# Nanobody mutations against a DUF2769 domain-containing protein

## The starting design

The starting design was a 118-residue nanobody modelled against a DUF2769 domain-containing protein, with CDR1, CDR2, CDR3 and framework residues all meeting the target. All structures and outcomes reported here came from a structural model and remain plausible but untested predictions.

Target sequence: MAKVKDTPENLKICLQGNCDKCPSYPEGSGEGLYCARSKSKKPIERKGCNCPECPVWIDNGLSGMYYCIKGSAI

Starting nanobody: QVQLQESGGGLVQAGGSLRLSCAASGSISSNYYEGWYRQAPGKEREFVAAINNKGRAAYADSVKGRFTISRDNAKNTVYLQMNSLKPEDTAVYYCAVIYTGYYYERYWGQGTQVTVSS

Computed backbone of the complex, before any changes:
């Protein structure tokens, strides 16, 4: 199953300056927490990735990037 | 606002050790990470290690078992002990503070060069 739990706390961290400030984030989508959920439902252009600077990423021992494209960490 | 100053970089032979220090000054919120990132010429900055305000540490796979991050709360200083150094560890090492509070902020040091010769 996914390494990251889909919790209100993780979503809050994600959308308070992590995913929502990522250069690749689909503005206005209402999406977030891709590393726990699933890839974006919108096409994503690779413009850079903030994942390694995210506390959720760090806390859960993640090593990948662009979860918005590849889906949840397993 | 937080100001960060790295120290401890230098030239070392492969297999050797260095200890980096990151002294922090200014206001620090109650929920944060302090960590180390590194950047070699022509490469993207990469995660090395981080420690949170409760003492939990995380490491990149490439350094796990060789590097140790620790924090001295009395000195407001984070250390990165680097053992068994390899030429591929050569990079500028940056200290960072990452907040997770009501607004999200990241603070970076100016970097310290680590060079590992064969």
């Amino acid at each position: 199953m996914a390494k990251v739990k889909d919790t209100p706390e993780n979503l809050k961290i994600c959308l308070q300056g992590n995913c929502d400030k990522c250069p690749s984030y689909p503005e206005g989508s209402g999406e977030g927490l891709y590393c726990a959920r699933s890839k974006s439902k919108k096409p994503i252009e690779r413009k850079g990735c903030n994942c390694p600077e995210c506390p959720v990423w760090i806390d859960n021992g993640l090593s990948g990037m662009y979860y918005c494209i590849k889906g949840s960490a397993i | 606002q937080v100001q960060l100053q790295e120290s401890g970089g230098g030239l070392v032979q492969a297999g050797g050790s260095l200890r980096l220090s990151c002294a922090a000054s200014g206001s620090i919120s109650s929920n944060y990470y302090e960590g180390w990132y590194r950047q070699a010429p022509g490469k993207e900055r990469e995660f090395v290690a981080a420690i949170n305000n409760k003492g939990r540490a995380a490491y990149a796979d490439s350094v796990k078992g060789r590097f140790t991050i620790s924090r001295d709360n009395a000195k407001n200083t984070v250390y990165l002990q680097m053992n068994s150094l390899k030429p591929e560890d050569t990079a500028v090492y940056y200290c960072a503070v990452i907040y997770t509070g009501y607004y999200y902020e990241r603070y970076w040091g100016q970097g310290t060069q680590v060079t590992v010769s064969s």

Residues are numbered sequentially along each chain rather than by an antibody scheme, and belong to the nanobody unless marked as the target's.

Tyr33, Phe47, Ala50 and Arg56 covered a helical stretch of the target comprising Pro55, Trp57, Ile58 and Asp59. Tyr37, Ile98, Arg106 and Trp108 surrounded target Glu53, while Tyr104 and Arg106 reached the target's Gln16–Asn18 loop. Each mutant was built on the best design so far, called the current lead, and compared with it.

## Tyr33 to Arg and Tyr104 to His

Tyr33, in CDR1, lay against target Pro55, Ile58 and Asp59, hydrogen-bonding to the last. Tyr104, in CDR3, touched target Gln16–Asn18 and Pro55 and hydrogen-bonded to the backbone of target Glu53. The mutant was predicted to perform worse than the current lead. It could not be placed reliably, so any explanation is tentative, but arginine may have been a poor substitute for a ring on a partly nonpolar surface.

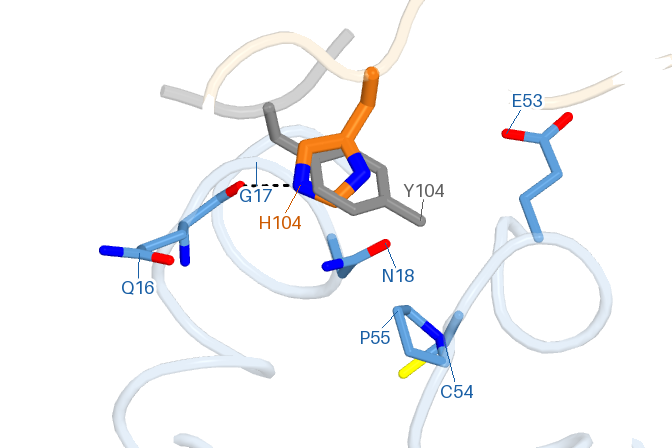
Tyr104 to His near target Gln16–Asn18 and Glu53–Pro55, with the old side chain in gray, the new one in orange and target residues in blue. Each close-up shows one of several predicted models, with close polar atoms joined by dashes; the text follows the consensus of the predictions, so the two can differ.

## Gly101 to Trp and Tyr104 to Asp

In CDR3, Gly101 had no lasting hold on the target, whereas Tyr104 spanned the target's Gln16–Asn18 loop and Pro55. Applied to the current lead, these mutations were predicted to disfavor binding. No dependable binding geometry emerged. A carboxylate near target Glu53 could have been repulsive, although the bulky tryptophan may equally have been responsible.

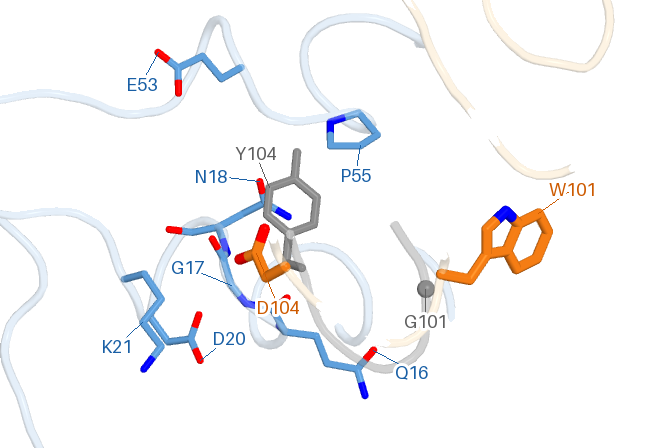
Gly101 to Trp and Tyr104 to Asp, overlaid on the earlier design's pose, near target Gln16–Asn18, Asp20, Lys21, Glu53 and Pro55.

## Tyr102 to Gln and Tyr104 to Asn

Tyr102, in CDR3, only grazed target Gln16, while Tyr104 made its broad contact nearby. With both mutations in the sequence, predicted affinity was essentially unchanged. Gln102 still grazed target Gln16, and Asn104 rested against target Gly17 alone. Despite its many contacts, the ring at 104 therefore appeared dispensable in this combination.

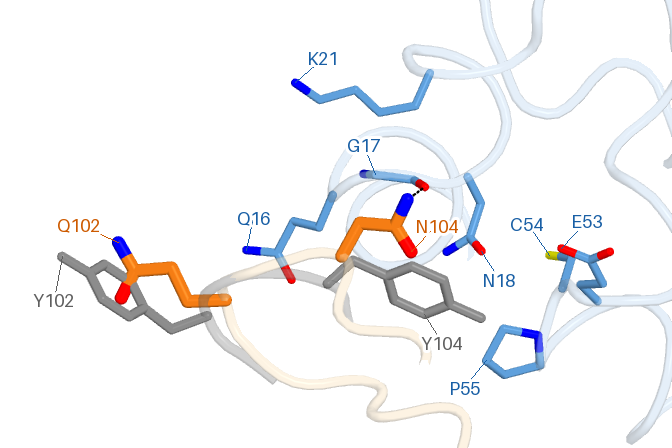
Tyr102 to Gln and Tyr104 to Asn near target Gln16–Asn18, Lys21 and Glu53–Pro55.

## Ala50 to Gly and Tyr104 to Phe

Ala50, in CDR2, touched target Ile58, and Tyr104 hydrogen-bonded to the backbone of target Glu53. Relative to the current lead, the pair weakened the modelled association. The mutant's placement was uncertain. Since asparagine had been tolerated at 104 without that bond, losing the methyl group at 50 was a plausible, though unisolated, cause.

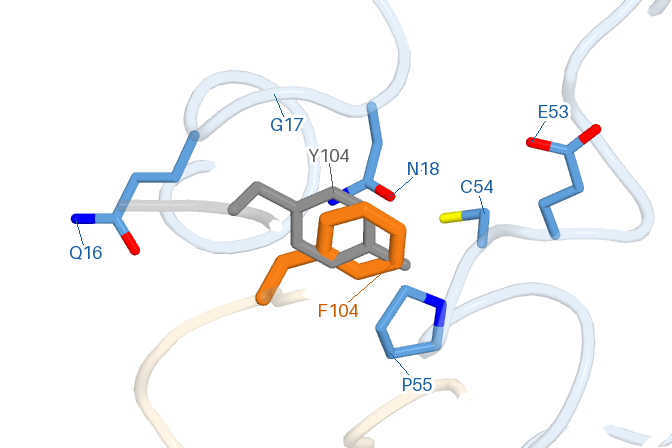
Tyr104 to Phe near target Gln16–Asn18 and Glu53–Pro55.

## Tyr33 to Ile and Arg106 to Asn

Tyr33 held the target helix at Pro55, Ile58 and Asp59. Arg106, in CDR3, formed a salt bridge with target Glu53 and hydrogen bonds to target Asn18 and the Gly17 backbone. The computed verdict was far worse, and the model settled on no convincing complex. Isoleucine has no hydroxyl and asparagine lacks arginine's reach and charge, so two anchors were probably lost together.

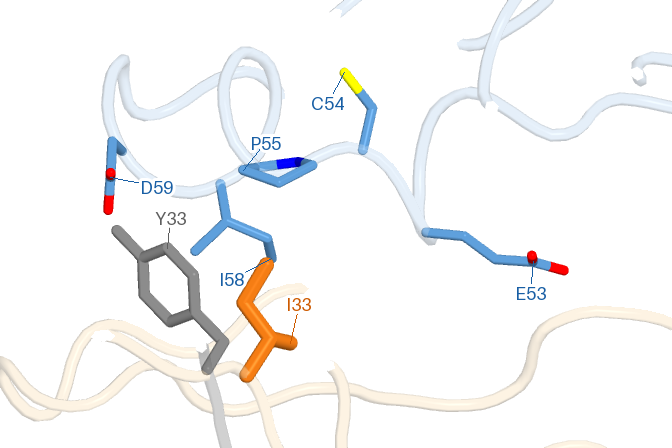
Tyr33 to Ile beside target Glu53–Pro55, Ile58 and Asp59.

## Ala58 to Phe and Tyr102 to Thr

Ala58, in CDR2, only brushed target Ile58, as Tyr102 did target Gln16. The mutant was predicted to outperform the current lead, and replaced it. Phe58 lay across target Ile58 and Asp59, the Thr102 backbone hydrogen-bonded to target Gln16, and Tyr103 met target Gly17. Arg56 lost its salt bridge and hydrogen bond with target Asp59, and Thr100 left target Pro55. Fuller coverage of the helix may have outweighed these losses, though neither mutation was tested alone.

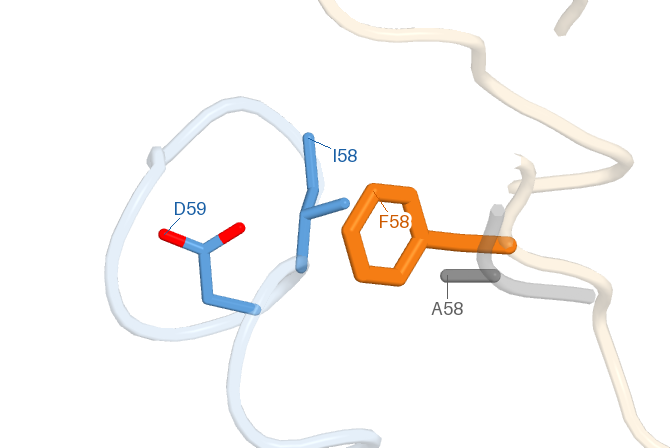
Ala58 to Phe beside target Ile58 and Asp59.

## Tyr33 to His and Arg106 to Lys

Tyr33 touched target Pro55 and Ile58 and bonded to target Asp59, while Arg106 linked target Gly17, Asn18 and Glu53. Together the mutations disfavored binding in the model. His33 kept the hydrogen bond but lost target Pro55, and Lys106 kept the salt bridge but lost both bonds to the loop. Other CDR3 contacts shifted as well. The smaller ring or the loosened loop could have explained the decline.

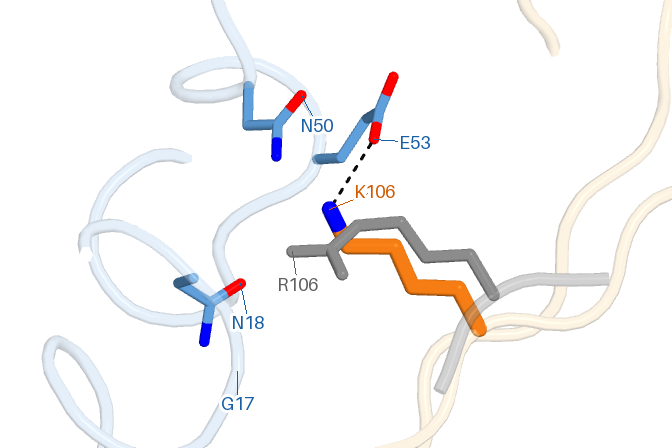
Arg106 to Lys near target Gly17, Asn18, Asn50 and Glu53.

## Tyr99 to Leu and Arg106 to Lys

Tyr99, in CDR3, made no persistent target contact, and Arg106 engaged target Gly17, Asn18 and Glu53. With these mutations in place, expected affinity was higher, and the mutant became the current lead. Leu99 also stayed clear of the target. This time Lys106 retained both loop hydrogen bonds and lay against target Glu53, without a salt bridge. The contacts did not explain the gain, but lysine's compatibility here cast suspicion on His33 in the preceding mutant.

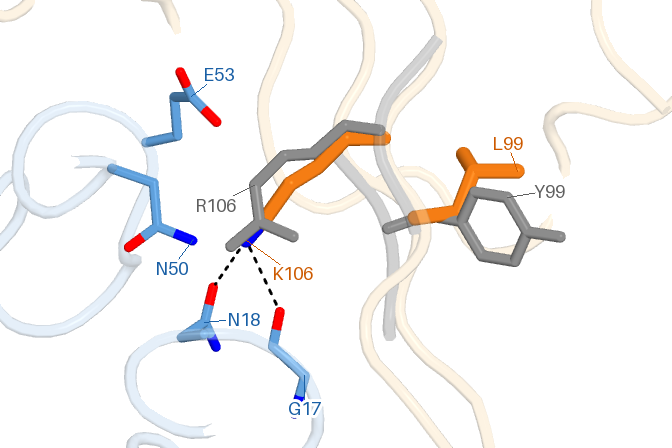
Tyr99 to Leu and Arg106 to Lys, with target Gly17, Asn18, Asn50 and Glu53.

## Tyr32 to Asn and Gly101 to Tyr

Tyr32, in CDR1, rested against target Pro55, while Gly101 had no regular partner. The pair strengthened the predicted association and was carried forward as the current lead. Neither new side chain held the target steadily. Instead, Tyr33 gained contact with target Asp59, Ala50 met target Ile58, and Asn52 hydrogen-bonded to target Asp59. The benefit was probably indirect, through better seating of neighboring residues on the helix.

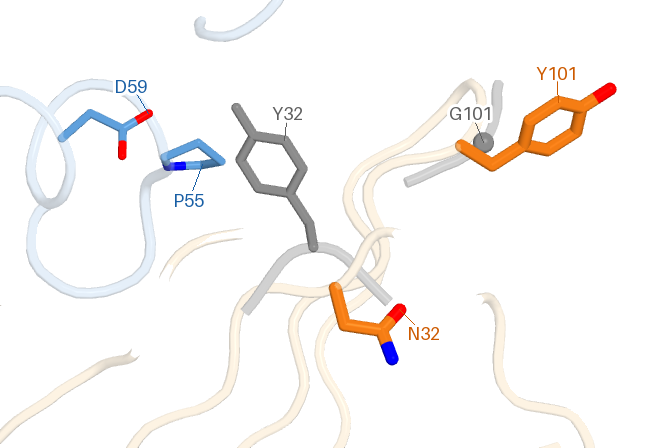
Tyr32 to Asn and Gly101 to Tyr, with target Pro55 and Asp59.

## Thr102 to Tyr and Tyr103 to Gly

In CDR3, Thr102 skimmed target Gln16 and Tyr103 leaned against it. The model's call was no real difference. Tyr102 made no consistent contact, and Gly103 only brushed target Gln16 and Gly17, suggesting that these side chains contributed little.

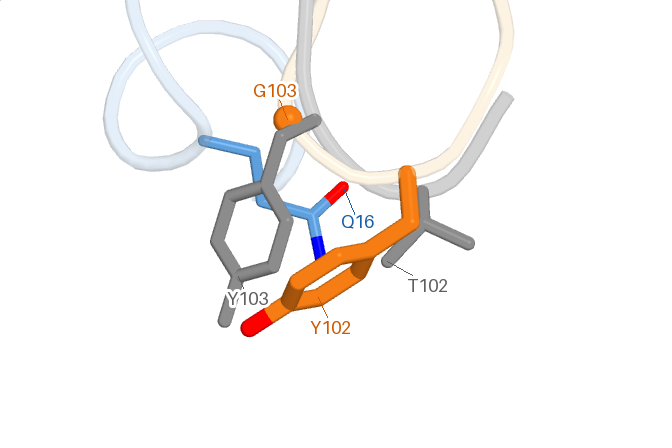
Thr102 to Tyr and Tyr103 to Gly near target Gln16.

## Tyr33 to His and Tyr104 to Gly

Tyr33 contacted target Pro55, Ile58 and Asp59, and Tyr104 now touched target Ile13, Gln16 and Pro55. The mutant was predicted to perform worse than the current lead. His33 kept tyrosine's partners, Gly104 made only a backbone-to-backbone hydrogen bond with target Gln16, and Ile98 and Thr100 reached target Pro55. Reduced ring surface at either position may have been the cost.

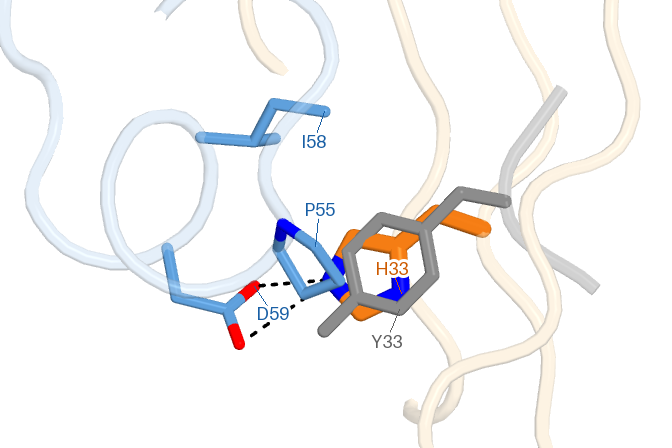
Tyr33 to His beside target Pro55, Ile58 and Asp59.

## Tyr33 to His and Asn53 to Asp

Tyr33 sat on the target helix, bonded to Asp59, whereas Asn53, in CDR2, had no stable contact. Applied to the current lead, the mutations were expected to disfavor binding. His33 again preserved the contacts, but Asp53 placed a negative charge close to target Asp59. Repulsion may have added to any penalty from histidine.

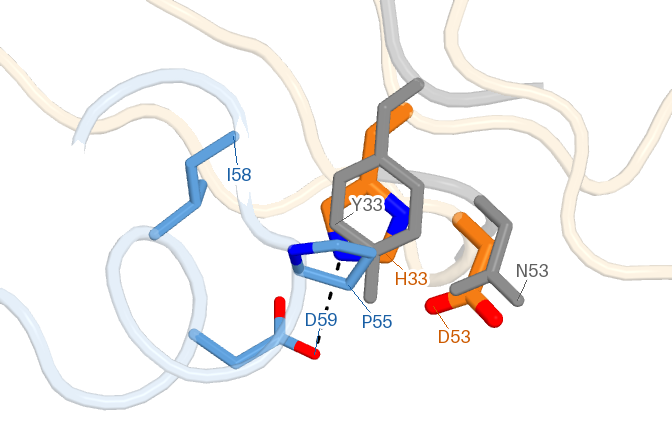
Tyr33 to His and Asn53 to Asp near target Pro55, Ile58 and Asp59.

## Tyr33 to His and Tyr103 to Gly

Tyr33 covered target Pro55, Ile58 and Asp59, and Tyr103 touched target Gln16. Once both were replaced, predicted affinity was lower. His33 retained its partners, while Gly103 lightly touched the target's Gln16–Asn18 loop. Because Gly103 had been tolerated earlier, histidine was the likelier cause, perhaps filling the site less well despite touching the same residues.

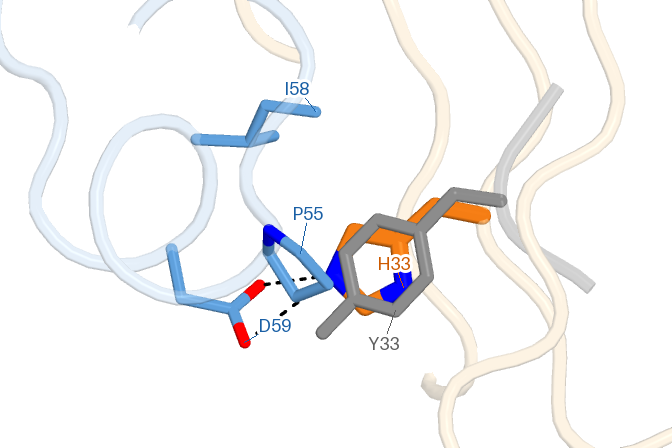
Tyr33 to His against target Pro55, Ile58 and Asp59.

## Tyr103 to Leu and Lys106 to Thr

Tyr103 lay against target Gln16, and Lys106 bonded to target Gly17 and Asn18 while flanking target Glu53. The pair greatly weakened the modelled association. Leu103 scarcely reached target Gln16, and Thr106 only grazed target Glu53. As position 103 had tolerated even glycine, the likely cause was threonine being too short to bond to the loop.

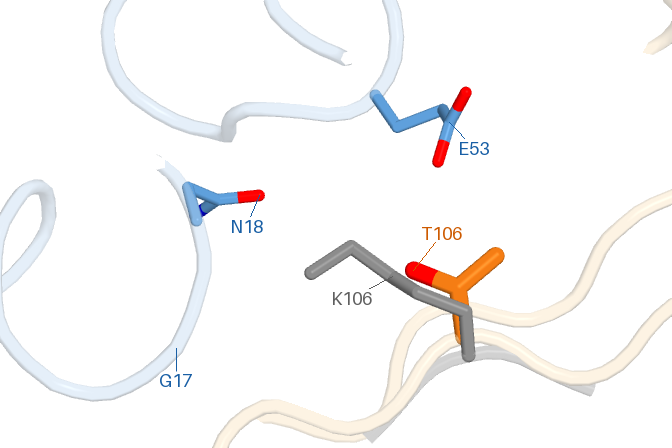
Lys106 to Thr near target Gly17, Asn18 and Glu53.

## Thr102 to Tyr and Lys106 to Leu

Thr102 made glancing contact with target Gln16, while Lys106 joined target Gly17, Asn18 and Glu53. The predicted outcome was worse. Tyr102 remained peripheral, and Leu106 kept contact with target Glu53 but lost the hydrogen bonds. Tyr104 shifted from target Ile13 and Gln16 to Gly17 and Asn18, bonding to the latter. Leucine apparently replaced lysine's hydrocarbon stem but not its charged tip.

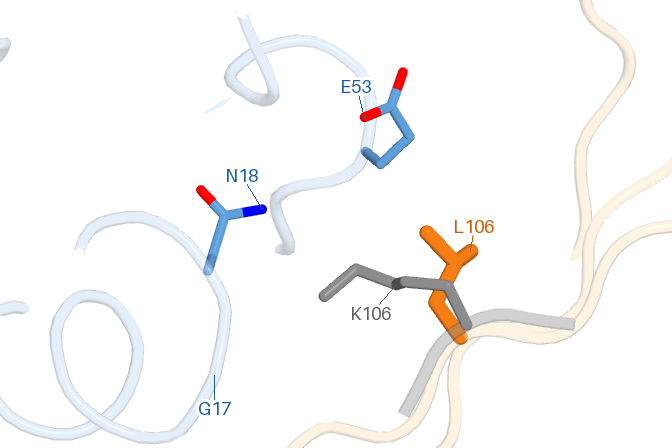
Lys106 to Leu near target Gly17, Asn18 and Glu53.

## Phe58 to Ala and Ile98 to Lys

Phe58 covered target Ile58 and Asp59, and Ile98, in CDR3, abutted target Glu53. The mutant was predicted to perform far worse than the current lead, and its position on the target was unresolved. Earlier designs had docked with Ala58, so Lys98 was a reasonable suspect: even beside a glutamate, burying a charge in place of isoleucine can be costly.

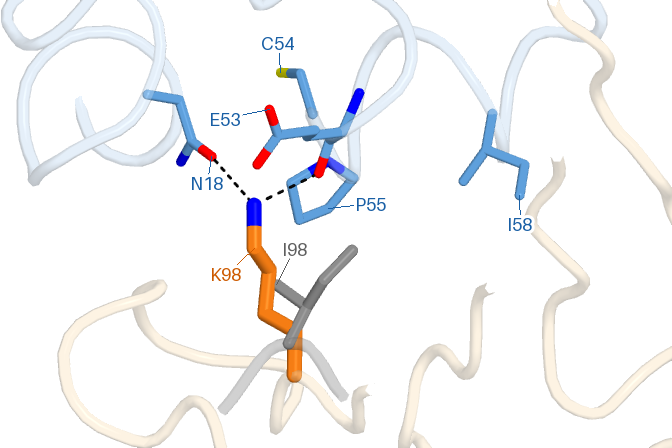
Ile98 to Lys near target Asn18, Glu53–Pro55 and Ile58.

## The final design

The best design carried Tyr32 to Asn, Ala58 to Phe, Tyr99 to Leu, Gly101 to Tyr, Tyr102 to Thr and Arg106 to Lys.

Final nanobody: QVQLQESGGGLVQAGGSLRLSCAASGSISSNNYEGWYRQAPGKEREFVAAINNKGRAFYADSVKGRFTISRDNAKNTVYLQMNSLKPEDTAVYYCAVILTYTYYEKYWGQGTQVTVSS

It was predicted to bind far better than the starting design, although confidence in its interface was only moderate. Its framework also contributed a salt bridge from Arg45 to target Glu53 and a hydrogen bond from Glu44 to target Tyr66.

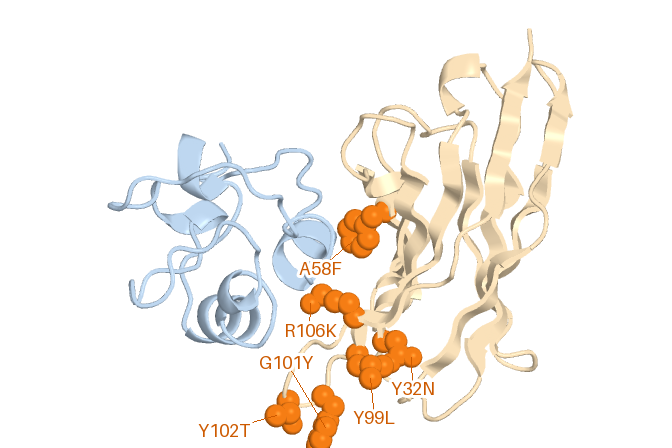
The final complex, with the target in pale blue, the nanobody in pale orange and side chains differing from the start as orange spheres.

## What the target wants from a binder

On the target's Pro55–Asp59 helix, the predictions favored tyrosine at 33, supplying both a broad ring and a hydrogen bond, supported by alanine at 50, asparagine at 52 and phenylalanine at 58. At 106 they favored a long, positively charged donor, lysine or arginine, reaching target Gly17 and Asn18 alongside Glu53. Nonpolar Ile98 also adjoined target Glu53, as did Tyr37 and Trp108, which, like Phe47 on target Trp57, were never varied.

Positions 102 and 103 appeared permissive, and 104 tolerated asparagine in one pairing. Because the mutations came in pairs, individual assignments remain inferences. With that caveat, the predictions argued against replacing Tyr33, even with histidine, against short or nonpolar residues at 106, against lysine at 98, and against acidic side chains near target Glu53 or Asp59.